Replacements in a nanobody against a Streptomyces monooxygenase

The target was the antibiotic biosynthesis monooxygenase of Streptomyces sp. MNU77.

Target sequence: MIIVAGTLTFPPERRDDFHAGFAPMRAATLAEPGCLEYAAYSDLESPGTFFVYERWADGSALAAHEASSHMKDFRATVRDLGVTAVLTRRFSCAPESTD

Starting nanobody, numbered sequentially along the chain: QVQLVESGGGLVQAGGSLRLSCAASGINTADAVTAWYRQDPGKQRALVARIINDDDTEYDDSVKGRFTISRDNAKNTVHLQMNSLKPEDTAVYYCNAEYRIFGLDYWGQGTQVTVSS

All structures and binding outcomes here are computed predictions, with no affinity measurements behind them.

(1) The CDR3 replacements Y99L, I101T and F102R were together predicted to be deleterious relative to the starting nanobody, which remained the baseline. The original side chains all lay against target T88, with F102 also reaching target T7, L8, V52 and V86. The variant could not be placed reliably, possibly because it put polar and charged groups on a largely nonpolar surface.

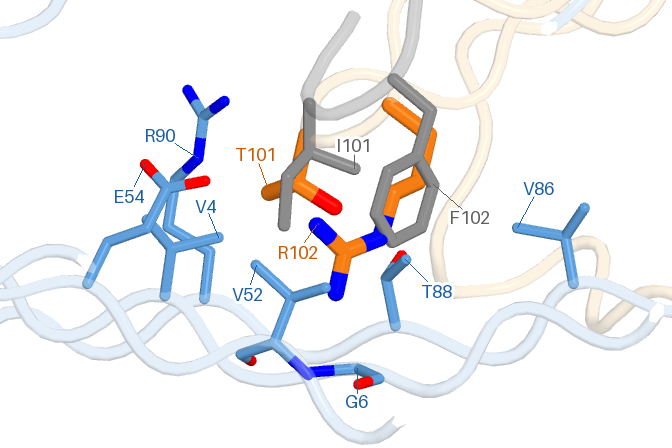
F102R and I101T overlaid on the baseline pose near target V4, V52, V86 and T88, with old side chains gray, new ones orange and target residues blue. Here and below, any dashes link polar atoms that lie close in one sampled model; a bond that most other predictions lack is treated as absent in the text.

(2) With I27V in CDR1 and R100N and D105G in CDR3, the modelled interface deteriorated. I27 had rested on target V86 and R100 on target E66, while D105 had no stable partner. Shortening the first two may have weakened those contacts, but the binding mode was too uncertain to tell.

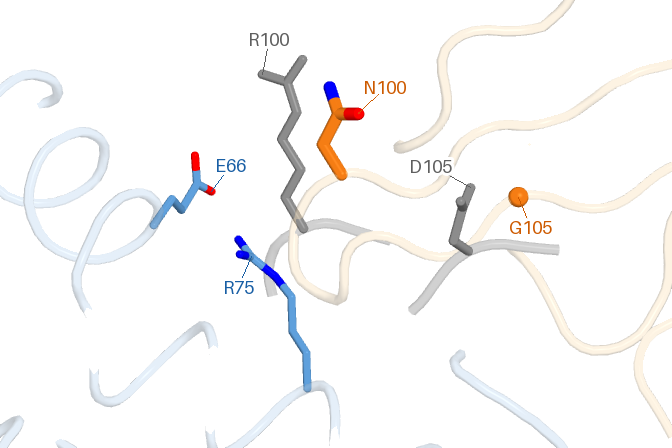
R100N and D105G with target E66 and R75.

(3) A variant carrying F102I, G103A and L104M underperformed in silico. In the baseline, this stretch of CDR3 linked the target's strands and helix: F102 and L104 shared target V86, L104 touched target V78, and the G103 backbone hydrogen-bonded to target R75. No dependable pose emerged even though the stretch stayed nonpolar, suggesting that shape also mattered.

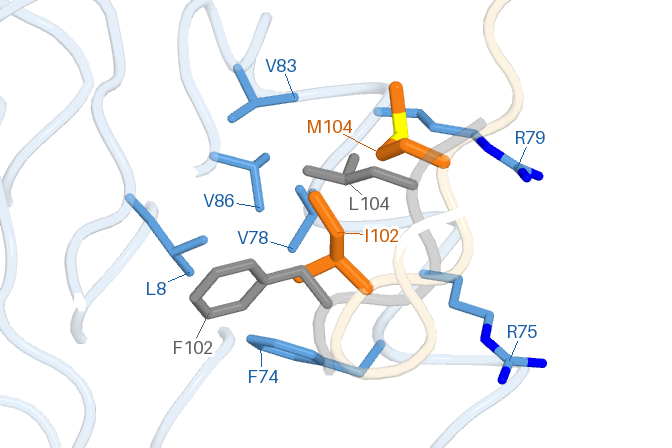
F102I and L104M among target L8, F74, V78 and V86.

(4) Pairing N28R in CDR1 with F102Y was predicted to be deleterious. N28 had only grazed target V86, L87 and R89. An arginine there might be repelled by target R89, and a tyrosine hydroxyl might fit poorly near target L8 and V52. The complex was too poorly defined to distinguish these explanations.

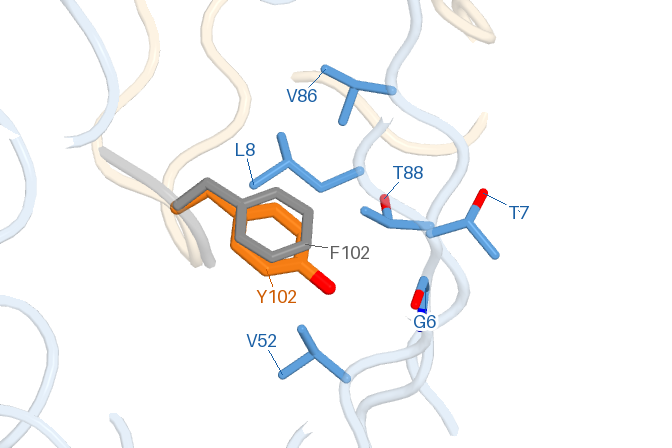
F102Y overlaid on the baseline pose beside target L8, V52, V86 and T88.

(5) G26S, D31W and Y99R were introduced together, and the modelled interface deteriorated. In CDR1, G26 had paired backbone to backbone with target V86, and D31 had formed a salt bridge with target R89 and a hydrogen bond to its backbone. Tryptophan cannot form that salt bridge, and arginine replaced a ring that had covered target V86 and T88. Either change could have contributed to the unresolved pose.

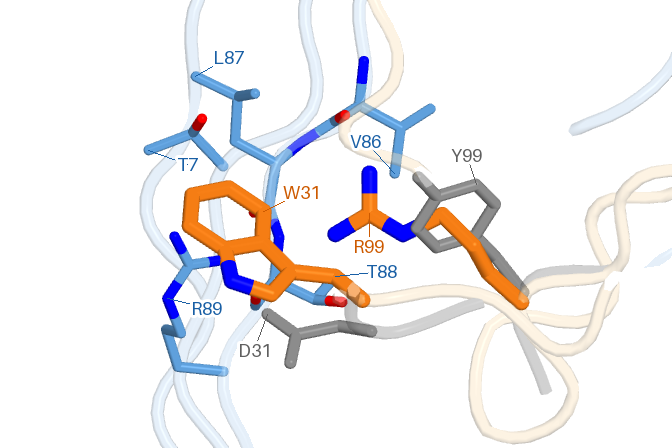
D31W and Y99R overlaid on the baseline pose along target V86, T88 and R89.

(6) The combination of D31S, F102T and D105E underperformed in silico and gave no trustworthy pose. Serine removed the charge that had paired with target R89, and threonine offered much less nonpolar surface than phenylalanine. These seemed likelier causes than the lengthening of D105, which had no lasting contact.

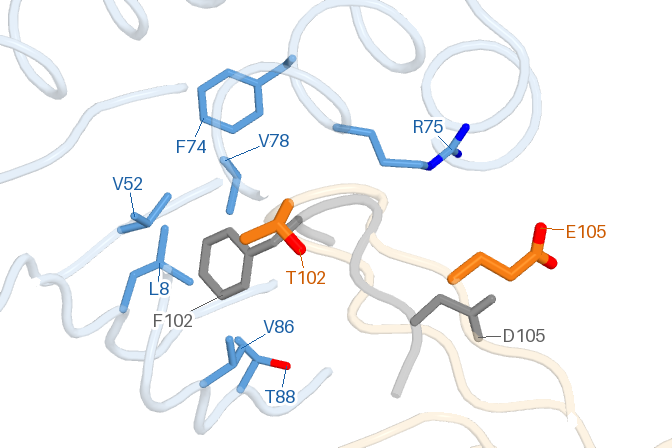
F102T and D105E with target L8, V52, R75 and V86.

(7) The single replacement L104Y was predicted to be deleterious. L104 had sat against target V78 and V86, and with tyrosine the nanobody no longer settled in a clear position. A larger, rigid ring with a polar tip probably suited these valines less well than leucine did.

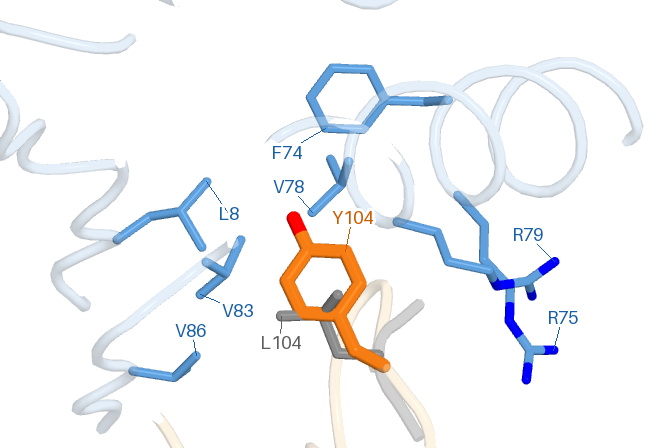
L104Y overlaid on the baseline pose near target V78, V83 and V86.

(8) When G26S was combined with L104F, the modelled interface deteriorated and the placement was again uncertain. Phenylalanine lacks the tyrosine hydroxyl, so the result was consistent with a ring fitting poorly against target V78 and V86. However, serine might also have disturbed the backbone pairing of binder position 26 with target V86.

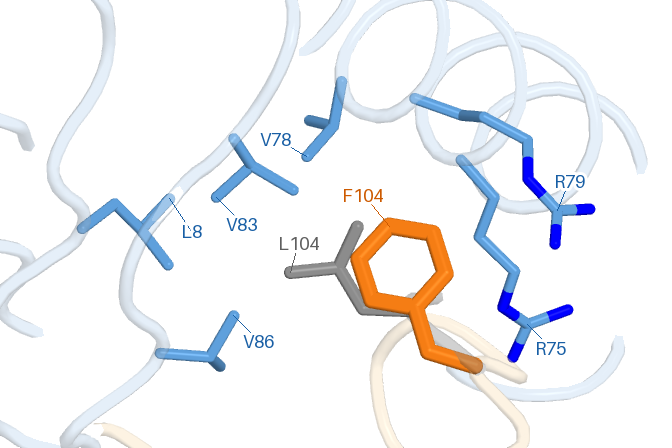
L104F beside target V78, R79, V83 and V86.

(9) G26T with F102S underperformed in silico. Threonine added a branched side chain where the binder backbone met target V86, and serine removed the ring that had covered target L8, V52 and V86. Lost nonpolar packing was a plausible cause, though no credible pose was available to confirm it.

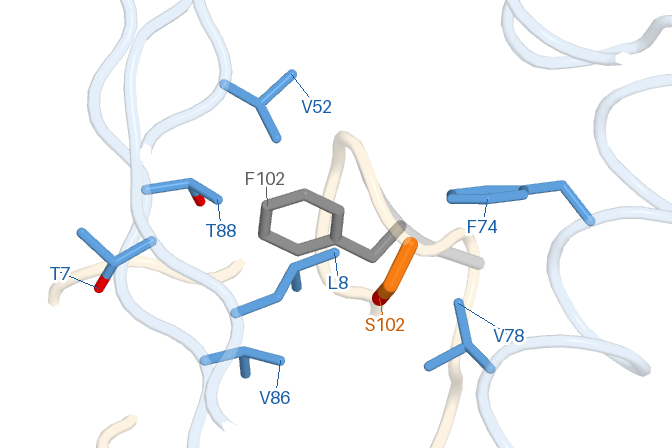
F102S facing target L8, V52, F74 and V86.

(10) N28D alone was predicted to be neutral and was not retained. Asparagine had brushed target V86, L87 and R89, whereas aspartate brushed only V86 and L87. The new negative charge formed no salt bridge with target R89, and the position remained peripheral.

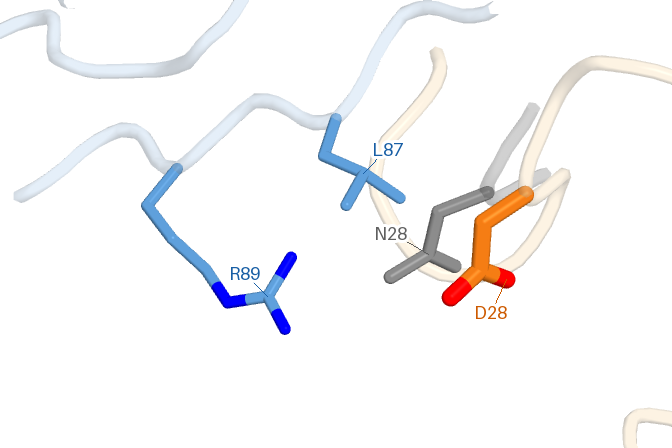
N28D next to target L87 and R89.

(11) The variant with R100S and G103A outperformed the baseline in silico and replaced it. Binder position 100 moved from target E66 to target V4, while A103 kept the backbone hydrogen bond to target R75 and added packing on target M71. Framework residue V2 gained contact with target V83, although D31 stopped packing on target R89 and I101 left target V4. The alanine methyl may have filled space beside the helix, but G103A had also been part of variant 3, and neither replacement was tested alone.

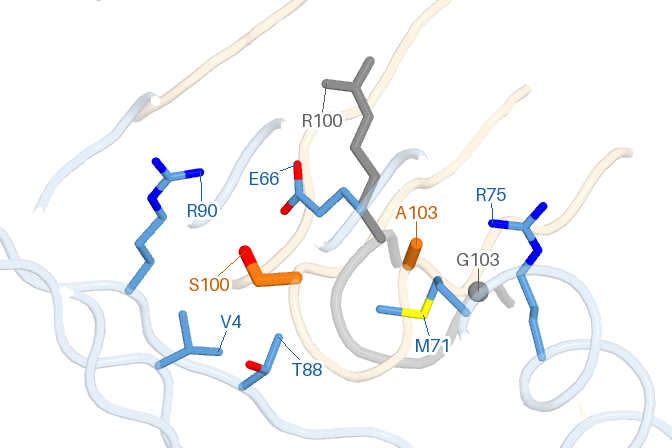
R100S and G103A with target V4, E66, M71 and R75.

(12) With I27L, Y99K and A103L, the modelled interface deteriorated sharply. I27 and Y99 had both touched target V86, and A103 had lain against target M71. Leucine may have been too large beside the helix, or lysine ill suited to target V86 and T88. No reliable geometry was obtained to separate these effects.

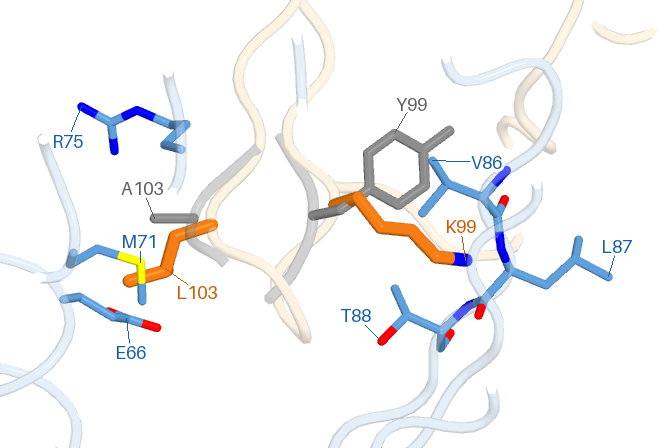
A103L and Y99K overlaid on the baseline pose near target M71, R75, V86 and T88.

(13) Two CDR3 replacements, I101N and Y106R, were predicted to be strongly deleterious. I101 had packed against target V52, V86 and T88, and Y106 against target V86. Both changes withdrew nonpolar surface from the same valine, which may explain why the variant found no well-defined position.

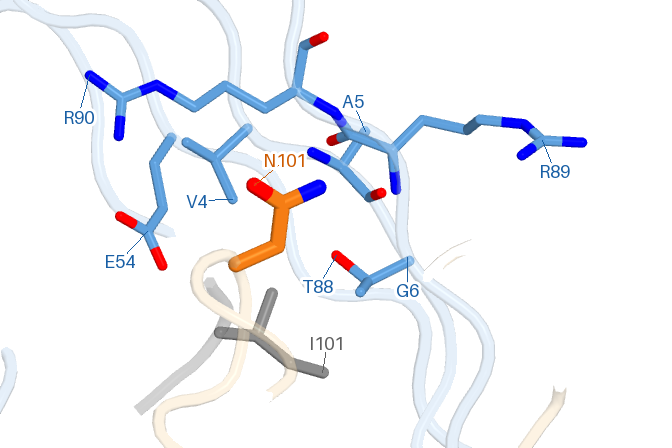
I101N overlaid on the baseline pose near target V4, E54, T88 and R90.

(14) The set I101F, A103S and D105G underperformed by a wide margin in silico. In this baseline, D105 formed a salt bridge and a backbone hydrogen bond with target R79, and glycine could not keep the charge pairing. Added bulk at binder position 101 or a hydroxyl beside target M71 may also have contributed, but the pose was indeterminate.

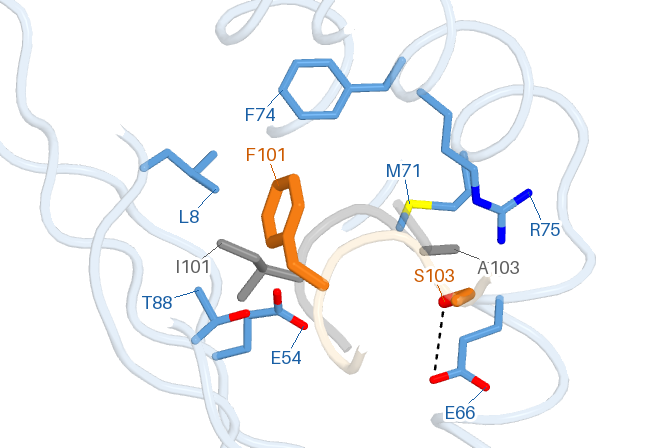
I101F and A103S with target E54, M71, F74, R75 and T88.

(15) I101L was predicted to be neutral, and isoleucine was kept. Leucine retained contact with target V52 but not with target V86 or T88, and binder V2 lost its contact with target V83. These losses did not explain the unchanged outcome, although they suggested that the exact packing of isoleucine was dispensable.

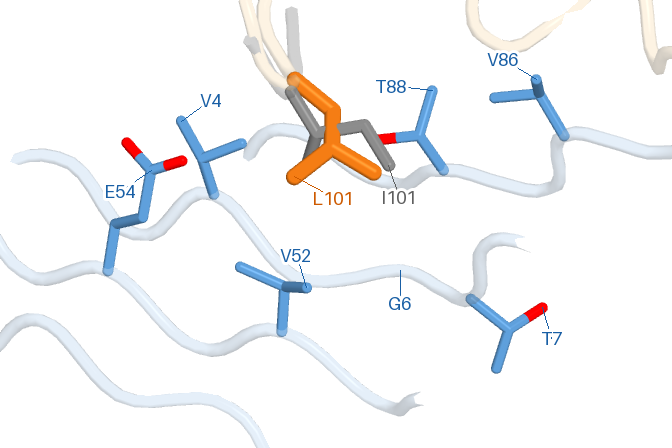
I101L near target V4, V52, V86 and T88.

(16) On replacement Y99N, the modelled interface improved markedly, and this variant became the baseline. Tyrosine had packed on target V86 and T88; asparagine stayed against V86 and hydrogen-bonded to T88. Binder Q1 and V2 gained backbone hydrogen bonds with target T84, and N28 gained one to the backbone of target T88. The small amide may thus have let the nanobody seat more closely along the strand. This apparently outweighed the loss of the D31 salt bridge to target R89, and of packing by V2 on target V83 and S100 on target V4.

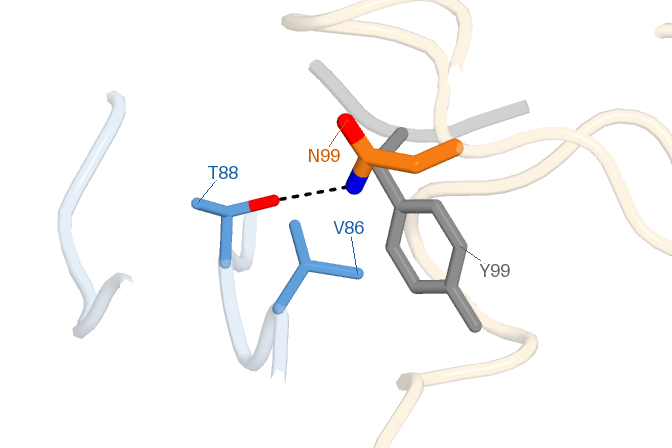
Y99N against target V86 and T88.

(17) D31L on its own was predicted to be strongly deleterious. D31 now hydrogen-bonded to target T88, formed a salt bridge with target R90, and packed along target T88 to R90. Leucine is of similar size but can make neither polar interaction, and the variant had no convincing pose. The carboxylate therefore appeared to anchor CDR1 at this basic end of the strand.

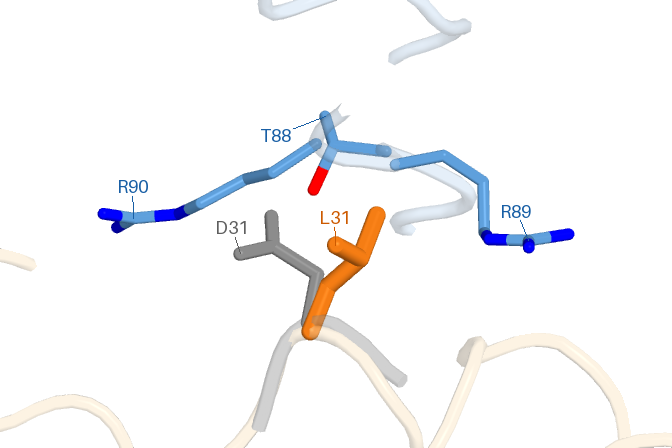
D31L overlaid on the baseline pose beside target T88, R89 and R90.

(18) Together, G26D, I101E and F102M outperformed the baseline in silico and were carried forward. D26 kept the backbone pairing with target V86 and added packing on target A85, so glycine was not essential there. E101 preserved the packing on target V4 and T88 and the backbone hydrogen bond to target R75. It also reached target R90, forming a salt bridge that may have offset its closeness to the like-charged target E66. M102 kept target F74, V78 and V86 while exchanging target L8 for M71. Elsewhere, I27 and L104 left target V86, and L104 also left target V83. This variant alone could not apportion the gain.

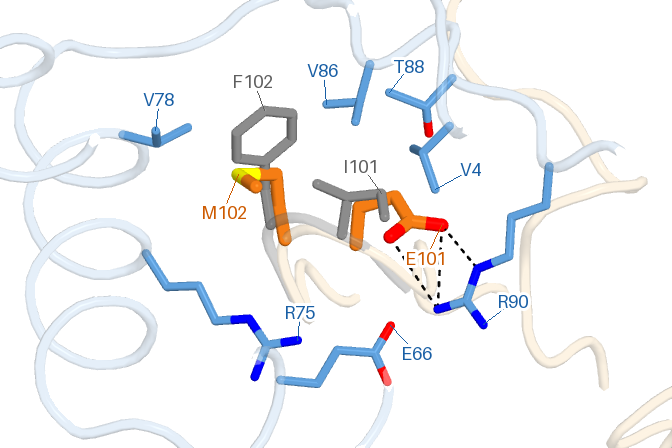
I101E and F102M among target V4, E66, R75, V78, V86 and R90.

(19) The reversion M102F was predicted to be deleterious, so methionine was retained. Phenylalanine regained target L8 but lost target M71. Although L104 recovered its contact with target V83, E101 stopped packing on target R90 and came close to the like-charged target E54. In this background, flexible methionine probably filled the nonpolar pocket while leaving the neighbouring glutamate better placed.

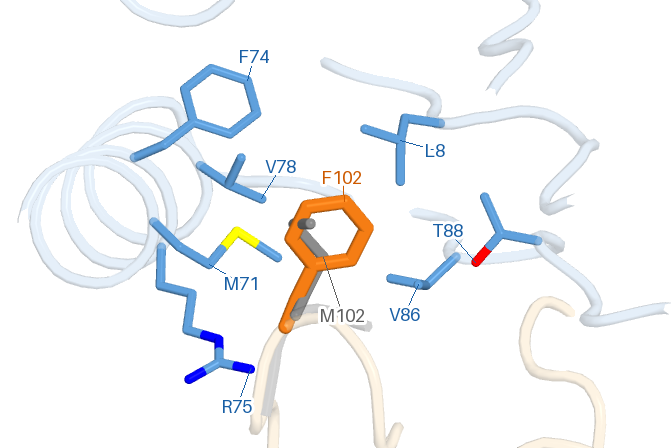
M102F among target L8, M71, F74, V78 and V86.

The best design overall was variant 18, carrying G26D, Y99N, R100S, I101E, F102M and G103A. Its modelled interface was well defined and greatly improved over that of the starting nanobody.

Final sequence: QVQLVESGGGLVQAGGSLRLSCAASDINTADAVTAWYRQDPGKQRALVARIINDDDTEYDDSVKGRFTISRDNAKNTVHLQMNSLKPEDTAVYYCNAENSEMALDYWGQGTQVTVSS

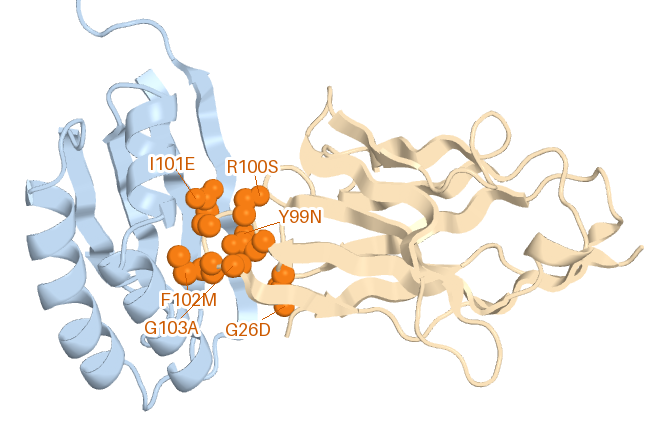
The final complex, with the target pale blue, the binder pale orange and side chains that differ from the start shown as orange spheres.

The predictions favored a binder that followed the target strand from T84 to R90 while extending CDR3 toward the neighbouring helix. Along the strand, binder V2 and D26 supplied backbone pairing, and N28 bonded to the backbone of target T88. The clearest single-replacement evidence supported a small amide at binder position 99, hydrogen-bonded to target T88, and an aspartate at 31, paired with target R90. Glutamate at 101 engaged the same arginine, although its benefit was not isolated.

Toward the helix, the predictions favored a flexible nonpolar side chain at binder position 102, with methionine contacting target M71, F74, V78 and V86. Small residues at 100 and 103 were favored as a pair, and leucine was preferred to tyrosine at 104. The changes to avoid were removal of the carboxylate at 31 and, with less certainty, rings at 104. Polar residues at 102 and basic residues at 99 also appeared only in variants that underperformed in silico, but always alongside other replacements.